# Nanobody substitutions at a loop surface of serine O-acetyltransferase

A surface made of loops, with small hydrophobic side chains lying among charged ones, poses a mixed chemical problem: a binder has to cover nonpolar groups without stranding the polar groups beside them. The target here was such a surface on a bacterial serine O-acetyltransferase, and the binder was a nanobody. All structures and binding effects described here were predicted by computation, and none was measured in the laboratory.

Target sequence: MTSIDVPTRTVIGPRLVVRHGFGLVVHADAVIGADVVLRQGVTVGALVGSHGAPRIGDRTEVGSGSQLIGAITIGEDVKIGAGAVVVRDIPAGRTAVGNPARLLGDAA

Starting nanobody: QVQLVESGGGLVQAGGSLRLSCAASGFTDSDYAMYWYRQAPGKEREWVAAIGSDGIPKEYADSVKGRFTISRDNAKNTVYLQMNSLKPEDTAVYYCYVRYSRHYWGQGTQVTVSA

The two are predicted to dock like this:
């Protein structure tokens, strides 16, 4: 049983790095940019009852066990902390952590 | 037997246009993304554009955004690359690529852009 499930119709940029892809699930309509790193246990999925799946910008790194859910855009050069639950857009260059995910550097 | 066959390459002056085609055969459906890559002499093969199975999304390398347009016609099992405002640095062999049961590459078509 393979633990990597990236559908043939998923648009994937060059040099995708999948570190020990156990538990990795990628929605067919997701878009993965160039030089992206996906760690184990990551879900890139749609919201139930809605259309669209995440878009992940170039050079973004997605930590183990994170969930990127819905028709959201993750910018380029983003860092997603391990276990984060991302349900909103993340601007380029930012770091997002937590459940629900927040941008590091924002006032509490 | 799966085959990808590129066509439409040629010699063109800078500022000109070319349209590349890649005809796919031997696939049992059209449920796959299609990609264009290119390789200039002495350089590594680089990604140029991608298109999803339904014609969306369309993605482009930064070096070609605004000048190249990818499209597909699933009734003909063909992907196209419309190349406008061509520059000498676009000179390369252009390859069609599909990730399906295995990695499939076409034979390539030469594009040469003269100054």
């Amino acid at each position: 049983m393979t633990s990597i499930d990236v559908p043939t119709r998923t648009v994937i940029g060059p040099r995708l790095v999948v570190r020990h892809g156990f538990g990795l699930v990628v929605h067919a309509d997701a878009v993965i940019g160039a030089d992206v790193v996906l760690r184990q246990g990551v879900t890139v999925g749609a919201l139930v009852g809605s259309h669209g799946a995440p878009r992940i910008g170039d050079r973004t790194e997605v930590g183990s066990g994170s969930q990127l859910i819905g028709a959201i855009t993750i910018g380029e050069d983003v860092k997603i902390g391990a276990g984060a639950v991302v349900v909103r857009d993340i601007p380029a260059g930012r770091t997002a952590v937590g459940n629900p995910a927040r941008l590091l550097g924002d006032a509490a | 037997q799966v085959q990808l066959v590129e066509s439409g390459g040629g010699l063109v002056q800078a500022g000109g246009s070319l349209r590349l085609s890649c005809a796919a055969s031997g696939f049992t459906d059209s449920d796959y993304a299609m990609y264009w890559y290119r390789q200039a002499p002495g350089k590594e093969r680089e990604w140029v554009a991608a298109i999803g199975s339904d014609g969306i999304p369309k993605e482009y390398a930064d070096s070609v955004k605004g000048r190249f347009t990818i499209s597909r016609d699933n009734a003909k099992n063909t992907v196209y690359l419309q190349m406008n405002s061509l520059k000498p640095e676009d000179t390369a062999v252009y390859y069609c690529y599909v990730r399906y049961s295995r990695h499939y590459w076409g034979q390539g078509t030469q594009v040469t852009v003269s100054a």

Residues are numbered sequentially along each chain, not by an antibody scheme. Every substitution was in the nanobody, and each candidate was compared with the parent sequence, meaning the best design up to that point.

## CDR1 and CDR2 against the target loops

The first candidate combined D31E+I56V, in CDR1 and CDR2 respectively. The starting nanobody had no reliable docked structure, so neither old residue had assignable contacts. Predicted affinity was higher, and the pair entered the parent sequence. E31 formed a salt bridge with target R9, lay against its side chain and made a backbone hydrogen bond to target T8, while V56 had no consistent partner. Glutamate's longer reach may have suited the arginine, although neither substitution was tested alone.

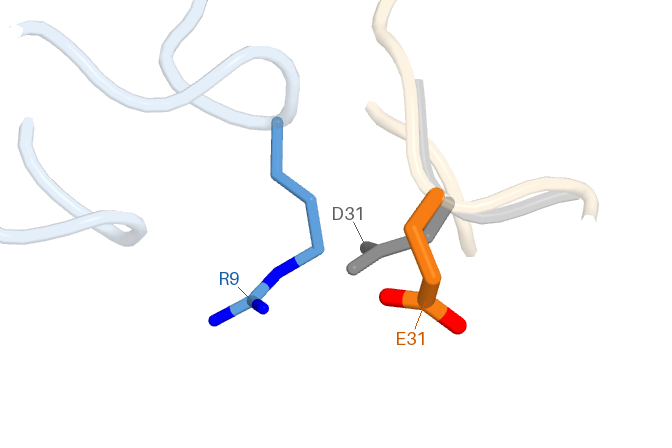
D31E near target R9, with the old side chain in gray, the new one in orange and target residues in blue. The close-ups each come from a single predicted structure, whose polar contacts are dashed; the discussion ignores those that don't recur across predictions.

E59L replaced a CDR2 glutamate that rested on target V31 and formed a salt bridge with target R55. The candidate was predicted to bind better and became the parent sequence. Leucine gave up the salt bridge but contacted both V11 and V31 of the target. Covering these valines was probably worth more than an ion pair competing with water.

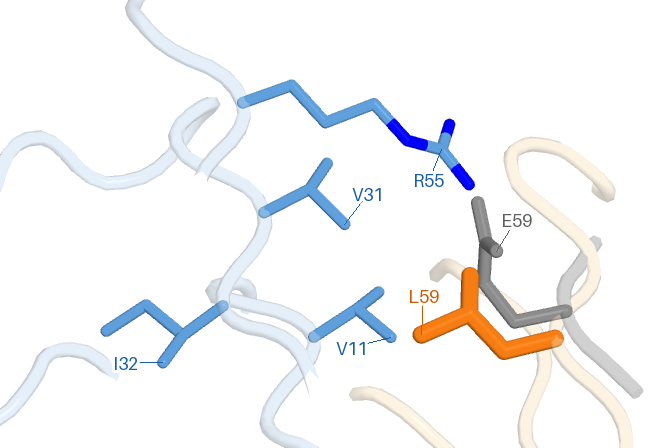
E59L among target V11, V31, I32 and R55.

Y32F removed the hydroxyl from a CDR1 tyrosine that lay against target T8. Predicted affinity was essentially unchanged, and tyrosine stayed. Phenylalanine made the same contact, suggesting that the hydroxyl added little.

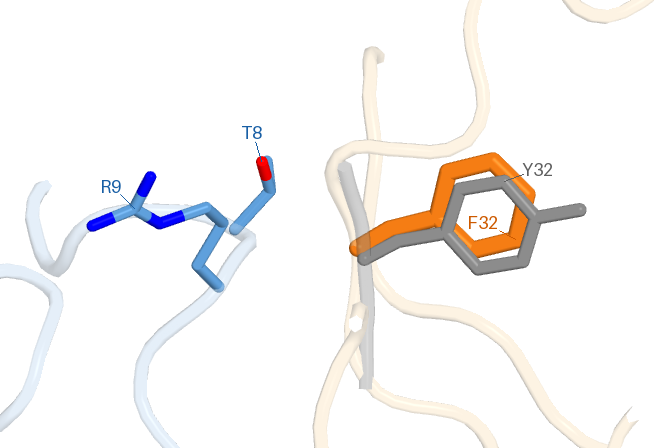
Y32F beside target T8 and R9.

## CDR2 and positions beyond it

In G52I+H103V, the CDR2 glycine had only grazed target V11, and the CDR3 histidine had no regular contact with the target. The calculation strongly disfavored the pair, and it was dropped. No dependable complex emerged. A branched side chain may have found no room at position 52, but an effect of V103 could not be excluded.

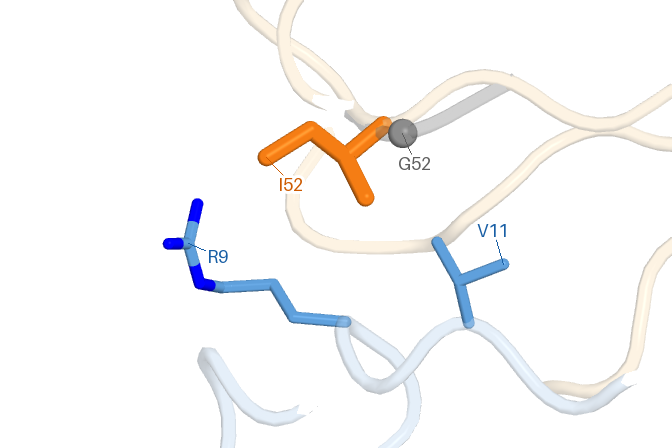
G52I near target R9 and V11.

S30G+L59E changed a CDR1 serine with no stable target contact, along with the leucine covering target V11 and V31. Predicted affinity was much lower, so the parent sequence stood. G30 also lacked a partner, while E59 regained the salt bridge to target R55 and touched V31 but not V11. This agreed with the earlier comparison at position 59, though added flexibility from the glycine may have contributed.

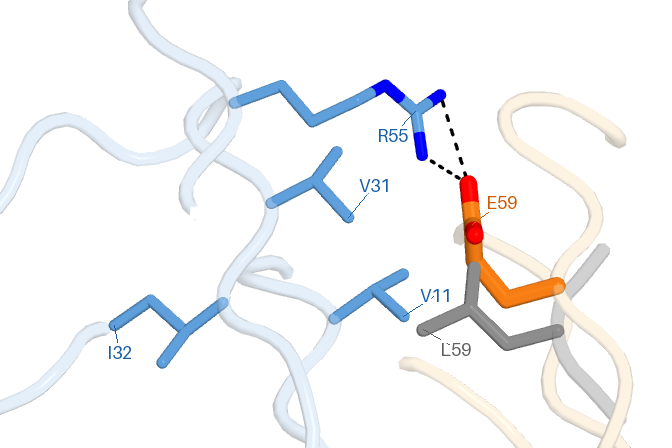
L59E with target V11, V31, I32 and R55.

S53N enlarged a CDR2 serine that sat against target R9. The calculation showed no clear preference, and serine was retained. Asparagine touched the same arginine without adding a hydrogen bond, so the two small polar residues appeared interchangeable.

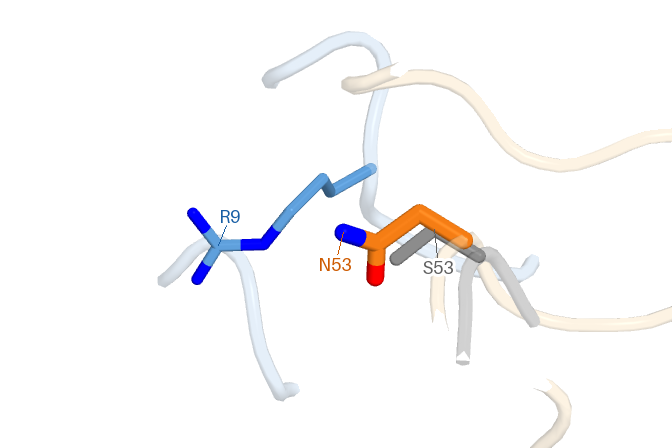
S53N next to target R9.

I51G+H103D altered a CDR2 isoleucine in marginal contact with target V11 and the CDR3 histidine that had no steady partner. This candidate was favored by the calculation, and both substitutions were carried forward. G51 still only brushed V11, and D103 made no lasting contact. The contacts did not explain the gain, and neither substitution could be credited separately.

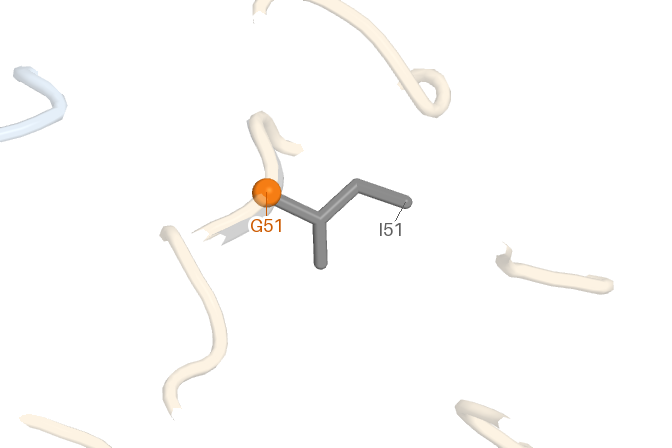
I51G, with no target residue near enough to be drawn.

G51I+L59E restored two starting residues, replacing the glycine at the edge of target V11 and the leucine on target V11 and V31. It was predicted to bind far worse and was discarded. The complex could no longer be modelled with confidence. Losing the leucine was a plausible cause, given the other results at position 59, but the share due to I51 remained unknown.

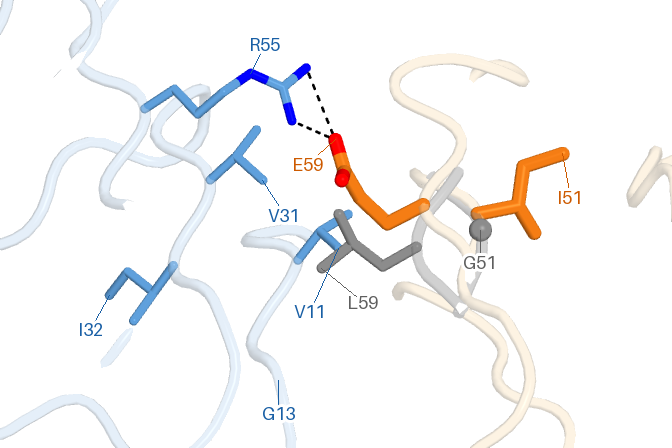
G51I+L59E with target V11, G13, V31, I32 and R55.

## The target backbone and the patch around its V31

A33V+R99V changed two residues that engaged the target's main chain. A33 in CDR1 made a backbone-to-backbone hydrogen bond with target T8 and touched target V11, while R99 in CDR3 hydrogen-bonded to the backbone of target V6, P7 and T10. Predicted affinity fell sharply, and neither substitution was kept. There was no trustworthy docked structure to inspect. Valine could not supply arginine's side-chain hydrogen bonds, and extra bulk at position 33 may have pushed the backbones apart.

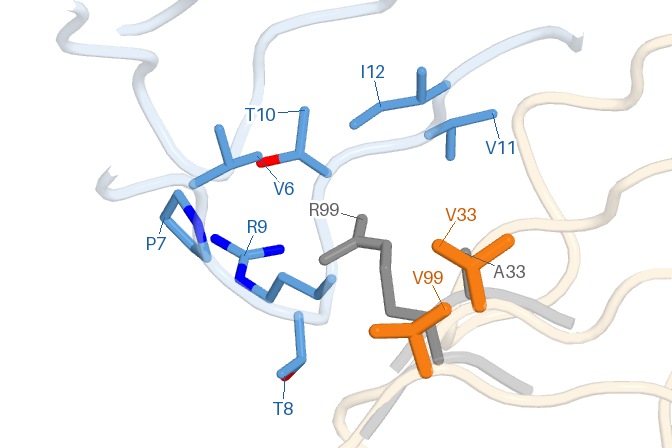
A33V+R99V along the target segment from V6 to I12.

P57G removed a CDR2 proline that pressed against target V11 and V31. Predicted affinity was higher, and G57 joined the parent sequence. The glycine only skimmed target V11, V31 and R55, and nanobody R99 lost its hydrogen bond to the backbone of target T10. Contacts alone did not account for the improvement. Glycine may have let CDR2 adopt a shape that the proline ring had prevented.

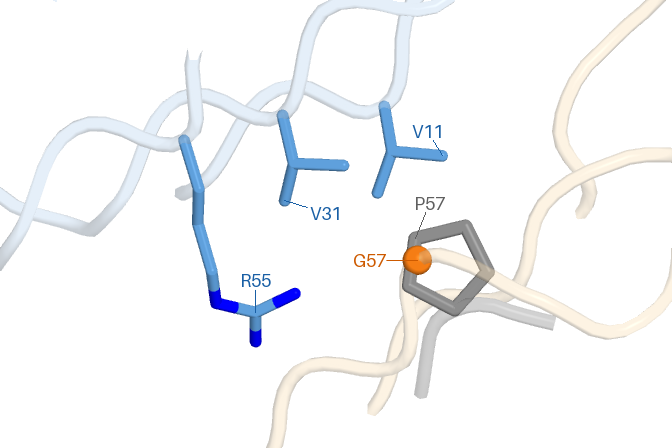
P57G near target V11, V31 and R55.

G52N+G57W put side chains on two CDR2 glycines. G52 had lightly touched target V11, and G57 had done the same with target V11, V31 and R55. The result was predicted to bind much worse, and both glycines remained. W57 lay on target V31 and R55, and N52 grazed target R9 and V11. Nanobody R99 recovered its bond to target T10, and nanobody D62 no longer sat near the like charge of target D58. These apparent gains may have been outweighed by strain or crowding in CDR2, from either substitution.

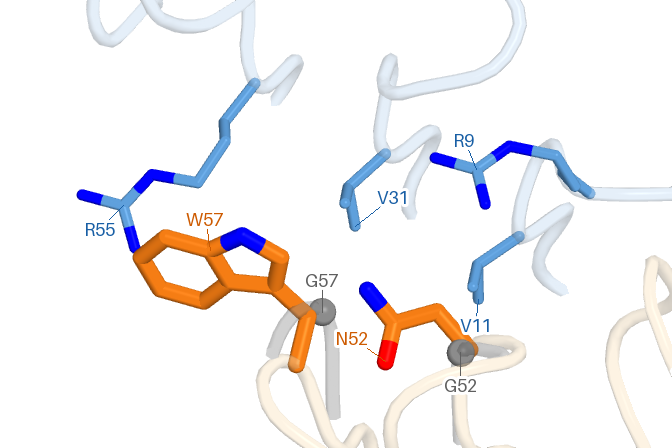
G52N+G57W with target R9, V11, V31 and R55.

Y32N+L59I replaced the aromatic ring on target T8 and the leucine spanning target V11 and V31. The calculation disfavored it, leaving the parent sequence as it was. N32 hydrogen-bonded to target T8 and nanobody R99 gained contact with that threonine, but nanobody E31 lost its backbone bond to it and nanobody Y100 lost its packing there. I59 reached target V11 but not V31. Either the rearrangement around T8 or isoleucine's different branching could have explained the decline.

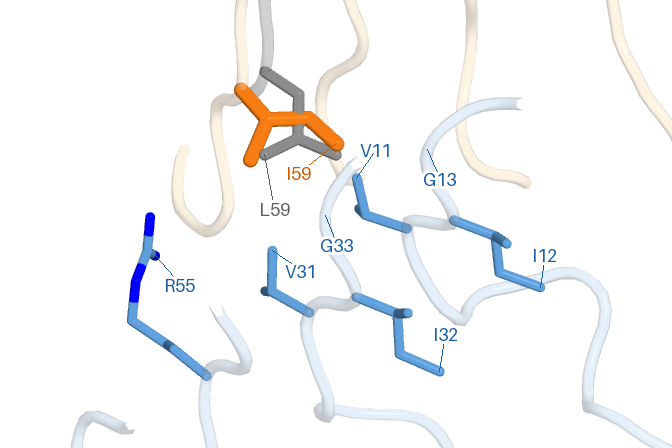
L59I with target V11, I12, G13, V31, I32, G33 and R55.

R99V was then tested alone, removing the arginine that hydrogen-bonded to the backbone of target V6 and P7. Predicted affinity was lower, and arginine stayed. V99 made only glancing contact with target T8, and nanobody Y35 lost its bond to the backbone of target T10. The arginine therefore seemed to support a wider hydrogen-bond network. The milder loss than with A33V+R99V hinted that A33V had also been costly, although the parent sequences differed.

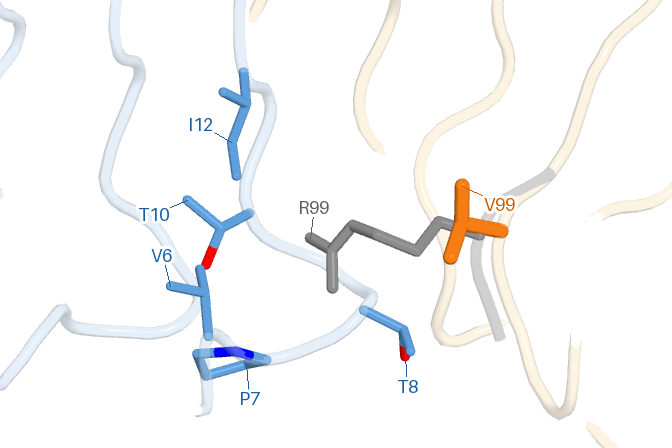
R99V near target V6, P7, T8, T10 and I12.

G57E placed an acidic side chain where glycine had skimmed target V11, V31 and R55. It was predicted to bind worse and was not adopted. E57 rested on target V31 without forming a salt bridge to R55, and nanobody R99 regained its bond to target T10. As with proline, closer packing here did not help, which suggested that the loop benefited from glycine's small size or backbone freedom.

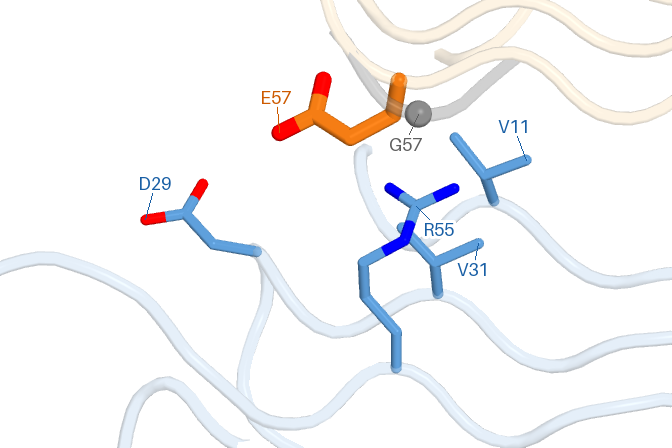
G57E with target V11, D29, V31 and R55.

## Residues facing target R9 to I12

G52Y+S53Y introduced neighboring aromatic rings into CDR2, where the old residues had made only slight contact with target V11 and R9 respectively. The calculation disfavored this candidate by a wide margin, and it was set aside. No convincing binding mode was found. The rings were probably too large for the space, though their separate effects were unresolved.

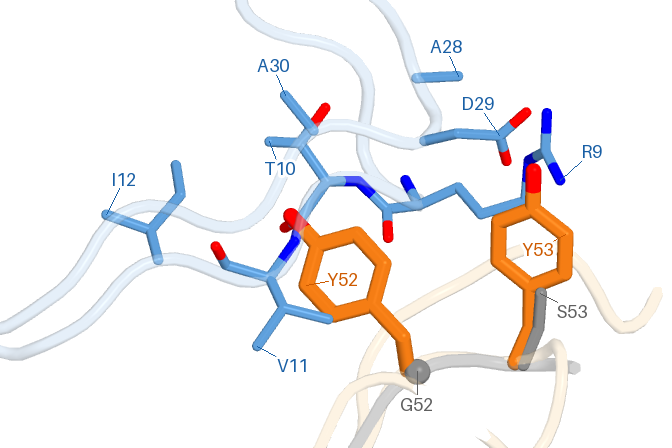
G52Y+S53Y laid onto the parent's pose, with target R9 to I12 and A28 to A30.

Y35I replaced a CDR1 tyrosine that hydrogen-bonded to the backbone of target T10 and I12. Predicted affinity was far lower, so tyrosine was kept. The variant gave no reliable complex. Isoleucine lacked both the reach and the hydroxyl of tyrosine, and the loss of those backbone bonds was the likely cause.

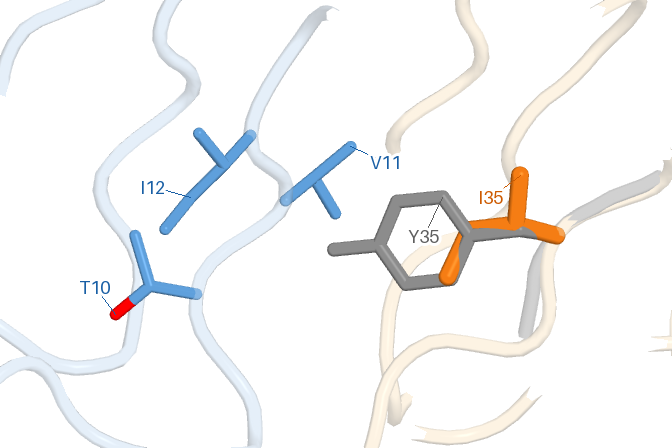
Y35I laid onto the parent's pose, beside target T10, V11 and I12.

## What the target wants from a binder

The best design carried D31E+I51G+I56V+P57G+E59L+H103D. It was predicted to bind far better than the starting nanobody and had a confidently modelled interface.

Final nanobody: QVQLVESGGGLVQAGGSLRLSCAASGFTDSEYAMYWYRQAPGKEREWVAAGGSDGVGKLYADSVKGRFTISRDNAKNTVYLQMNSLKPEDTAVYYCYVRYSRDYWGQGTQVTVSA

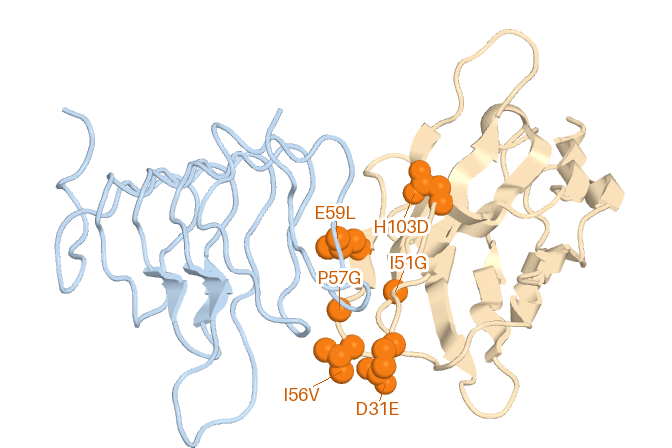
The final complex, with the target in pale blue, the nanobody in pale orange and side chains that differ from the start as orange spheres.

The predictions favored a binder that engaged the target's backbone from V6 to I12. Nanobody Y35 and R99 supplied long, hydrogen-bonding side chains, and A33 paired its own backbone with target T8. Nanobody E31 complemented the charge of target R9, while Y32 and Y100 lay against target T8. Either tyrosine or phenylalanine served at position 32.

On the target's V11 and V31, the calculations preferred leucine at nanobody position 59 to a salt-bridging glutamate. They also preferred glycine at position 57 and accepted serine or asparagine at 53. Nanobody W47 on target P14 and the backbone bond from nanobody K58 to target R55 extended the interface but were never varied. Nor were nanobody D54 and D62, which remained near the like charges of target D29 and D58.

The predictions argued against short hydrophobic replacements for nanobody Y35 or R99 and against filling position 57 merely to add contact. Every candidate that enlarged G52 was also strongly disfavored, although each carried a second substitution.